The binder covered a largely helical surface of a DUF5405 domain-containing protein from Oscillospiraceae. Two target helices and the loop between them offered a nonpolar patch edged by acidic side chains, and the 63-residue minibinder lay against it with two helices of its own. All structures were models, and every verdict on binding came from a computed assessment of the interface rather than a measurement.

Target sequence: MINLTLGDYRICTLENGTIALCERHIISKRSSPNLGKTVERVIGHHSSLKSALSAYTAREMASDDYCAETVEQLEAVLDNIASRIEKALEGINHD

Starting binder: HRLRRNKRLLSLARQLKSRLQAEARRGGGSSAARKRRVLIFLVDVLISFLQKQIRKEEAAAAQ

Each mutant was compared with the best design so far, called the reference. Mutations are always in the binder, and the residues they touched are the target's.

## Mutant 1

The mutations were L to K at position 16, L to F at 39 and V to I at 43. L16 had rested on V71, L74 and E75, and L39 on L78 and D79, while V43 grazed L78. Predicted binding was reduced. No reliable pose emerged, though a charge at the nonpolar L16 site was a plausible liability.

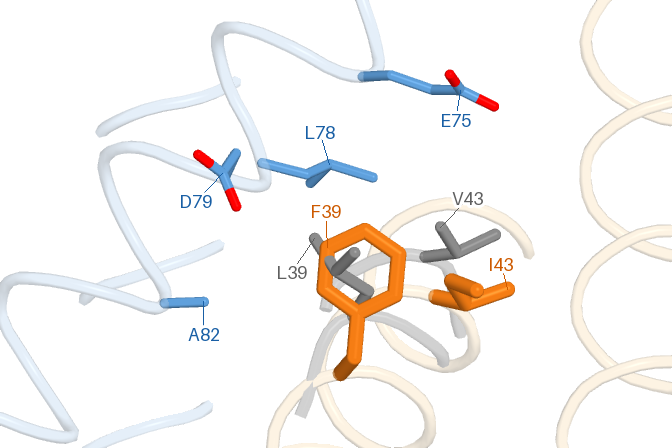
L to F at 39 and V to I at 43 (old side chains gray, new orange) are shown with target E75, L78, D79 and A82 (blue). Only one of the repeated predictions is pictured each time, with dashes for its possible hydrogen bonds; a bond that most other predictions lack is treated as absent in the text.

## Mutant 2

This mutant combined L to E at position 12, R to K at 19 and V to R at 45. L12 had touched E69, T70 and V71, R19 had salt-bridged E72 and E75, and V45 had met S54 and T57. The set was predicted to be severely damaging. Its placement was uncertain, but an acid near E69 might have been repelled.

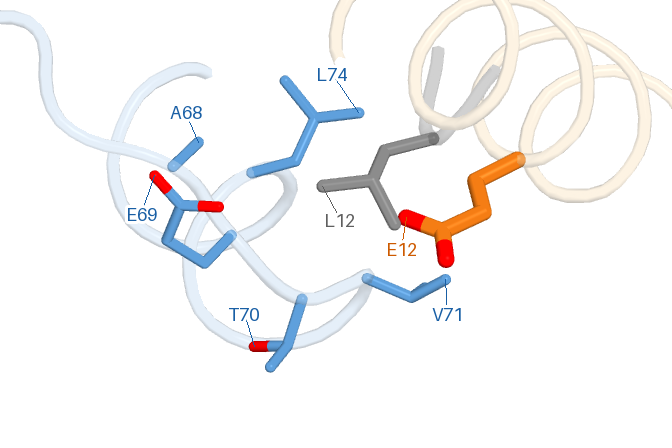
L to E at 12 is shown with target A68 through V71 and L74.

## Mutant 3

L to N at position 12, beside E69, T70 and V71, came with S to E at 48, which had no lasting contact. The pair underperformed in silico. Without a dependable pose, neither mutation could be singled out.

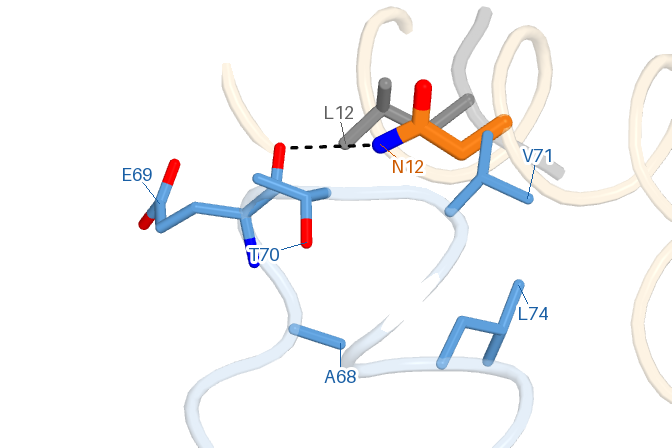
L to N at 12 appears beside target A68 through V71 and L74.

## Mutant 4

Helix 2 received K to R at position 35, V to M at 38 and V to A at 43. K35 had salt-bridged D79, touched A82 and hydrogen-bonded to S83. V38 had met A82, and V43 had grazed L78. Predicted binding improved, and this became the reference. R35 kept the lysine's partners and added a salt bridge to E86 and a hydrogen bond to the D79 backbone. M38 reached I85, while A43 remained marginal. Arginine's broad charged group and methionine's length probably both suited this helix.

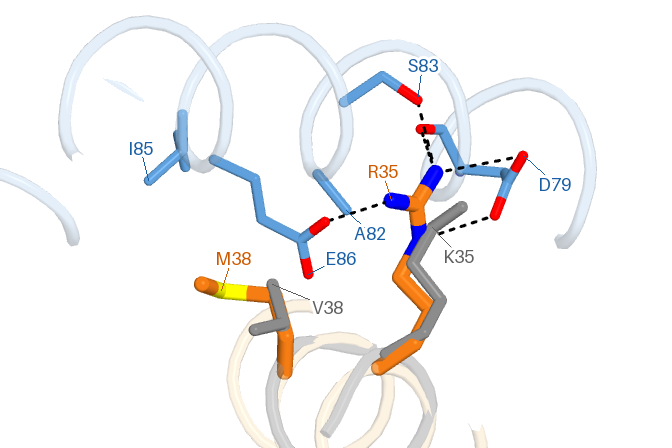
K to R at 35 and V to M at 38 are shown with target D79, A82, S83, I85 and E86.

## Mutant 5

The mutations were L to E at position 9, A to P at 13 and A to S at 43. L9 had lain against Y66 and A68, while A13 and A43 only brushed L74 and L78, respectively. They were predicted to be tolerated, and the reference stayed. E9 had no steady partner, P13 packed against L74 and S43 still brushed L78. The L9 contacts seemed dispensable, unless proline compensated.

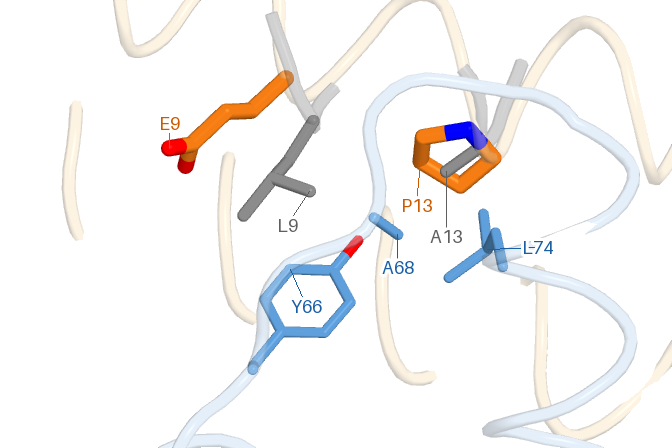
L to E at 9 and A to P at 13 appear with target Y66, A68 and L74.

## Mutant 6

L to Y at position 16, R to N at 19 and R to Y at 35 were combined. L16 had covered V71, L74 and E75, R19 had paired with E72 and E75, and R35 with D79 and E86. The result was computed to be highly unfavorable. No trustworthy pose was found, but removing both positive charges from the acidic rim was a likely cause.

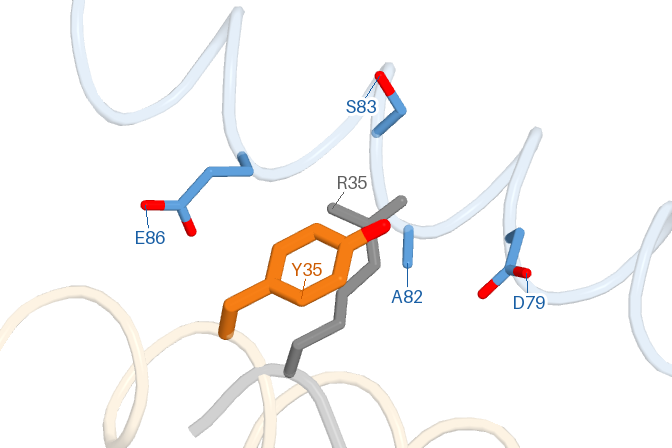
R to Y at 35 is shown with target D79, A82, S83 and E86.

## Mutant 7

A to L at position 13, which had grazed L74, accompanied L to K at 16, which had covered V71, L74 and E75. Predicted binding was sharply reduced. L13 reached L74 and L78. K16 salt-bridged E75 but left V71 and L74, and R19 lost E72. The new ion pair apparently could not replace leucine's nonpolar packing, although L13 might also have displaced the helix.

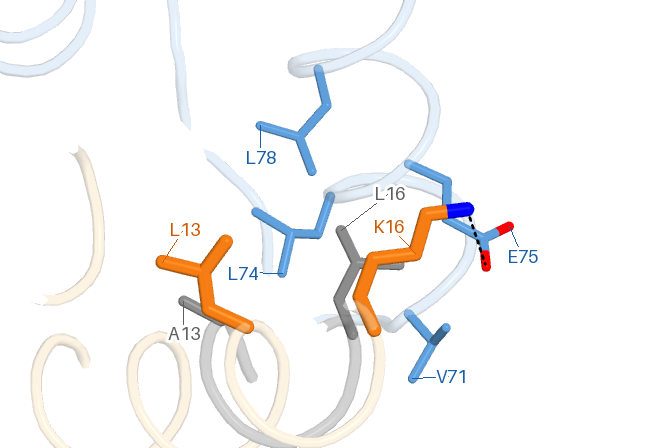
L to K at 16 and A to L at 13 appear with target V71, L74, E75 and L78.

## Mutant 8

This mutant carried L to H at position 12, L to Y at 42 and V to H at 45. L12 had touched E69 through V71, L42 had nestled among T57, L78, I81 and A82, and V45 had met S54 and T57. It underperformed in silico. H12 hydrogen-bonded to the E69 backbone, Y42 traded I81 and A82 for S54 and I85, and H45 lost T57. The rings on helix 2 may have been too bulky.

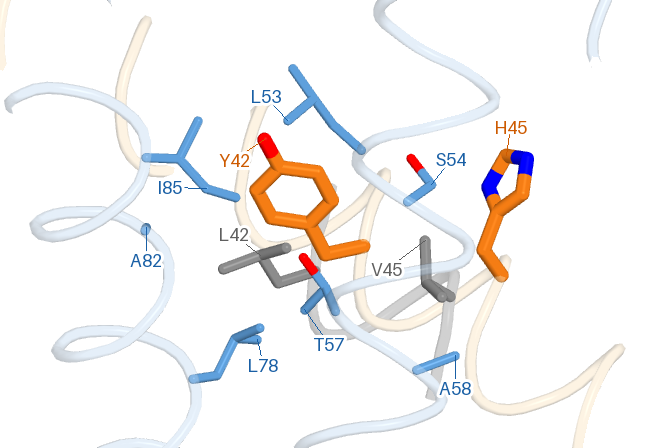
L to Y at 42 and V to H at 45 appear with target residues including S54, T57, L78 and I85.

## Mutant 9

The mutations were M to V at position 38, L to W at 42 and F to L at 49. M38 had touched A82 and I85, L42 had sat among T57, L78, I81 and A82, and F49 had met A62. The combination was predicted to be damaging. V38 only skimmed A82, and L49 shifted to A58. W42 lay on L53, T57 and I85, again suggesting that a ring could not fit leucine's niche.

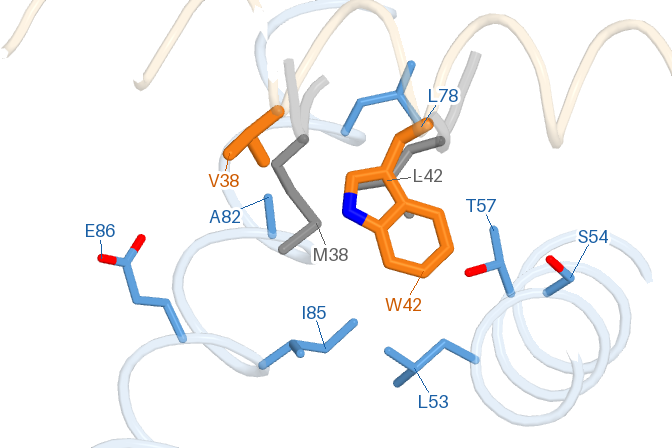
L to W at 42 and M to V at 38 appear with target residues including L53, T57, A82 and I85.

## Mutant 10

L to R at position 16 and R to E at 19 replaced the packing on V71, L74 and E75 and the salt bridges to E72 and E75. This was computed to be unfavorable. R16 paired with E75 but left V71 and L74, and E19 merely brushed V71. Lost nonpolar cover and an acid facing acids probably both counted.

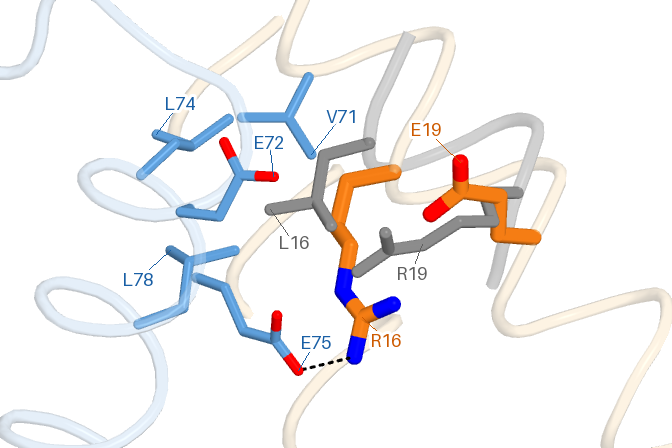
L to R at 16 and R to E at 19 appear with target V71, E72, L74, E75 and L78.

## Mutant 11

L to I at position 20, R to K at 34 and L to A at 46 were made together. L20 had grazed E75, R34 had no steady partner, and L46 had touched M61 and L74. Predicted binding was essentially unchanged, and the reference was kept. I20 and K34 made no lasting contact, while A46 retained only M61. Position 46 apparently did not need a large side chain.

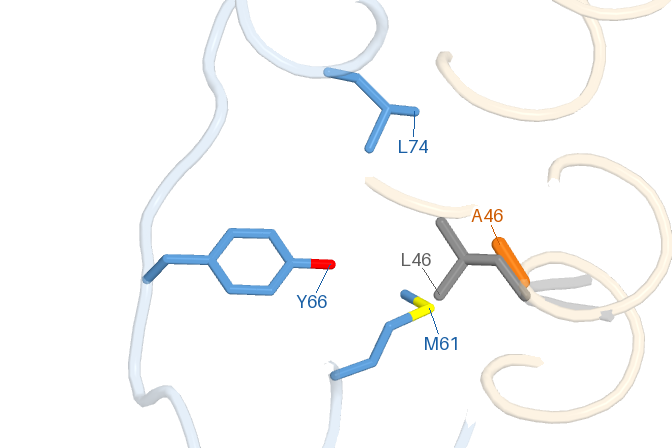
L to A at 46 is shown with target M61, Y66 and L74.

## Mutant 12

The mutations were L to N at position 12, V to A at 45 and L to G at 46. The old residues had touched E69 through V71, S54 and T57, and M61 and L74, respectively. The mutant outperformed the reference in silico and replaced it. N12 hydrogen-bonded to the backbone of A68 and E69, A45 kept valine's partners, and G46 skimmed M61. Asparagine's amide plausibly suited the exposed loop backbone, and smaller residues may have eased the fit of helix 2. Since N12 had also appeared in mutant 3, its value may have depended on its companions.

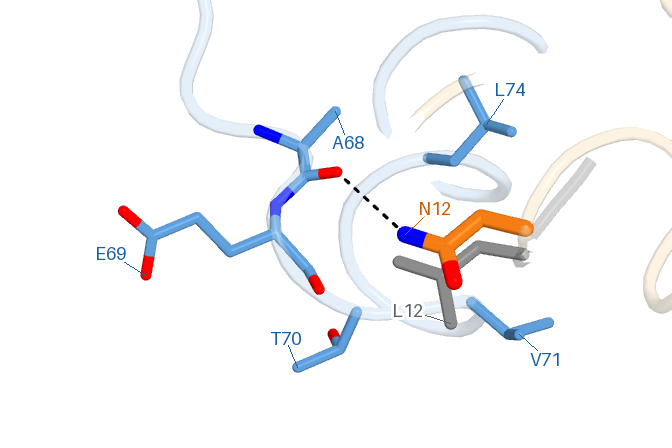
L to N at 12 is drawn against target A68 through V71 and L74.

## Mutant 13

N to Y at position 6, which had no steady contact, came with G to T at 46, which had skimmed M61. The pair was predicted to be advantageous and was carried forward. Y6 stayed off the target, whereas T46 packed against M61, as F49 now did too. Threonine probably filled space left by glycine, though its effect was not isolated.

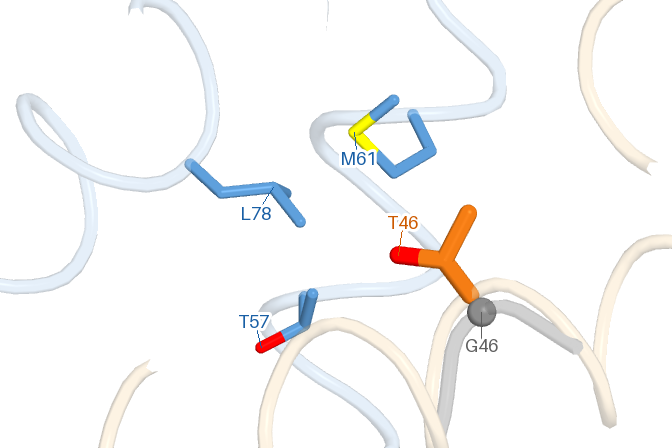
G to T at 46 is shown with target T57, M61 and L78.

## Mutant 14

N to R at position 12, R to Q at 19 and T to I at 46 were combined. N12 had bonded to the loop backbone, R19 had paired with E75, and T46 had touched M61. Predicted binding was greatly reduced. R12 kept the backbone bonds, but Q19 only grazed V71. I46 added T57, while A45 lost T57, F41 lost S54 and F49 lost M61. The missing salt bridge and a shifted helix 2 were both plausible causes.

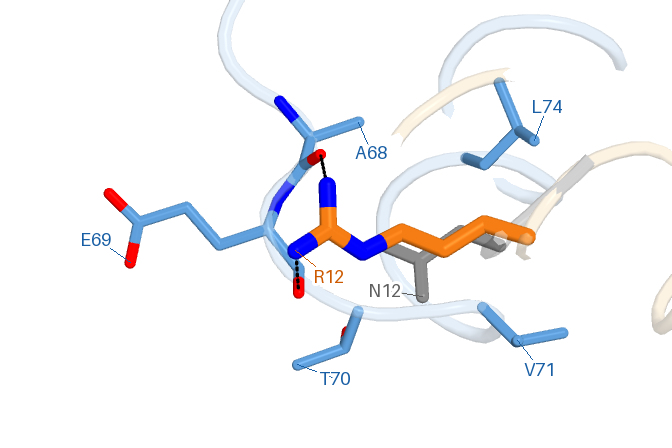
N to R at 12 appears with target A68 through V71 and L74.

## Mutant 15

The mutations were H to S at position 1, K to R at 17 and K to R at 52, none of which had steadily touched the target. They were computed to be favorable, giving a new reference. Only R52 reached the target, brushing A58, so the contacts did not explain the gain.

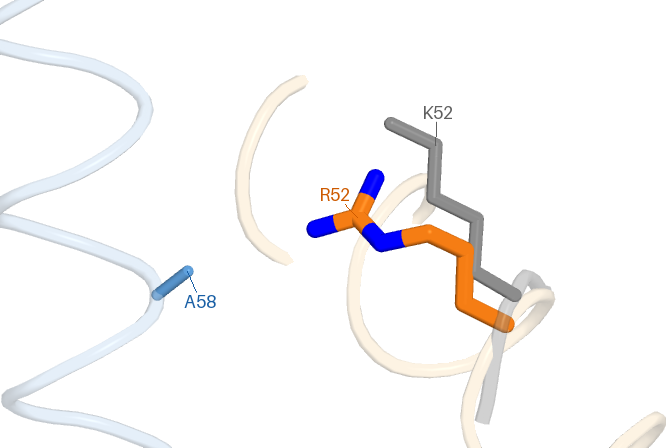
K to R at 52 is shown with target A58.

## Mutant 16

L to V at position 39, which had rested on L78 and D79, accompanied A to L at 45, which had met S54 and T57. The pair was predicted to be strongly damaging. V39 kept only L78, L45 kept only S54, and R35 lost its hydrogen bonds to the D79 backbone and S83. Shrinking one residue while enlarging the other may have tilted helix 2.

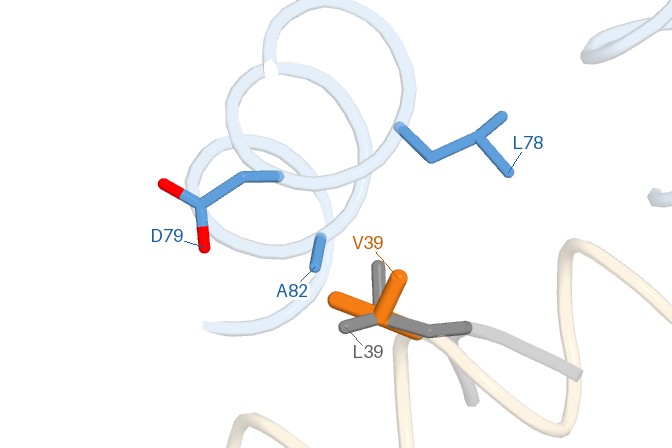
L to V at 39 is shown with target L78, D79 and A82.

## The resulting design

Mutant 15 was best overall, carrying forward the mutations of mutants 4, 12 and 13. Its interface was confidently modelled, and its predicted binding was greatly improved over the start.

Final binder: SRLRRYKRLLSNARQLRSRLQAEARRGGGSSAARRRRMLIFLADATISFLQRQIRKEEAAAAQ

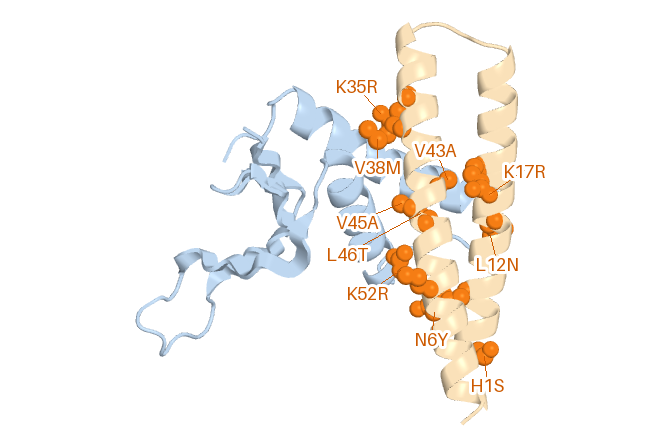
The whole final complex shows the target in pale blue, the binder in pale orange and side chains that differ from the start as orange spheres.

Although the mutations were never tested singly, the predictions favored a nonpolar center flanked by positive charges. Binder L16 covered target V71 and L74, L39 and L42 gathered around L78, and M38 reached I85, with F41 and F49 lying along the other target helix. At the acidic rim, they favored arginine at binder position 19 for E75 and at 35 for D79 and E86. They also favored a hydrogen-bond donor such as asparagine at 12 for the loop backbone, and compact residues at 45 and 46, facing S54, T57 and M61. The choices to avoid, by these predictions, were charged or aromatic residues at 16, replacing either rim arginine, valine or phenylalanine at 39, large rings at 42 and bulk at 45.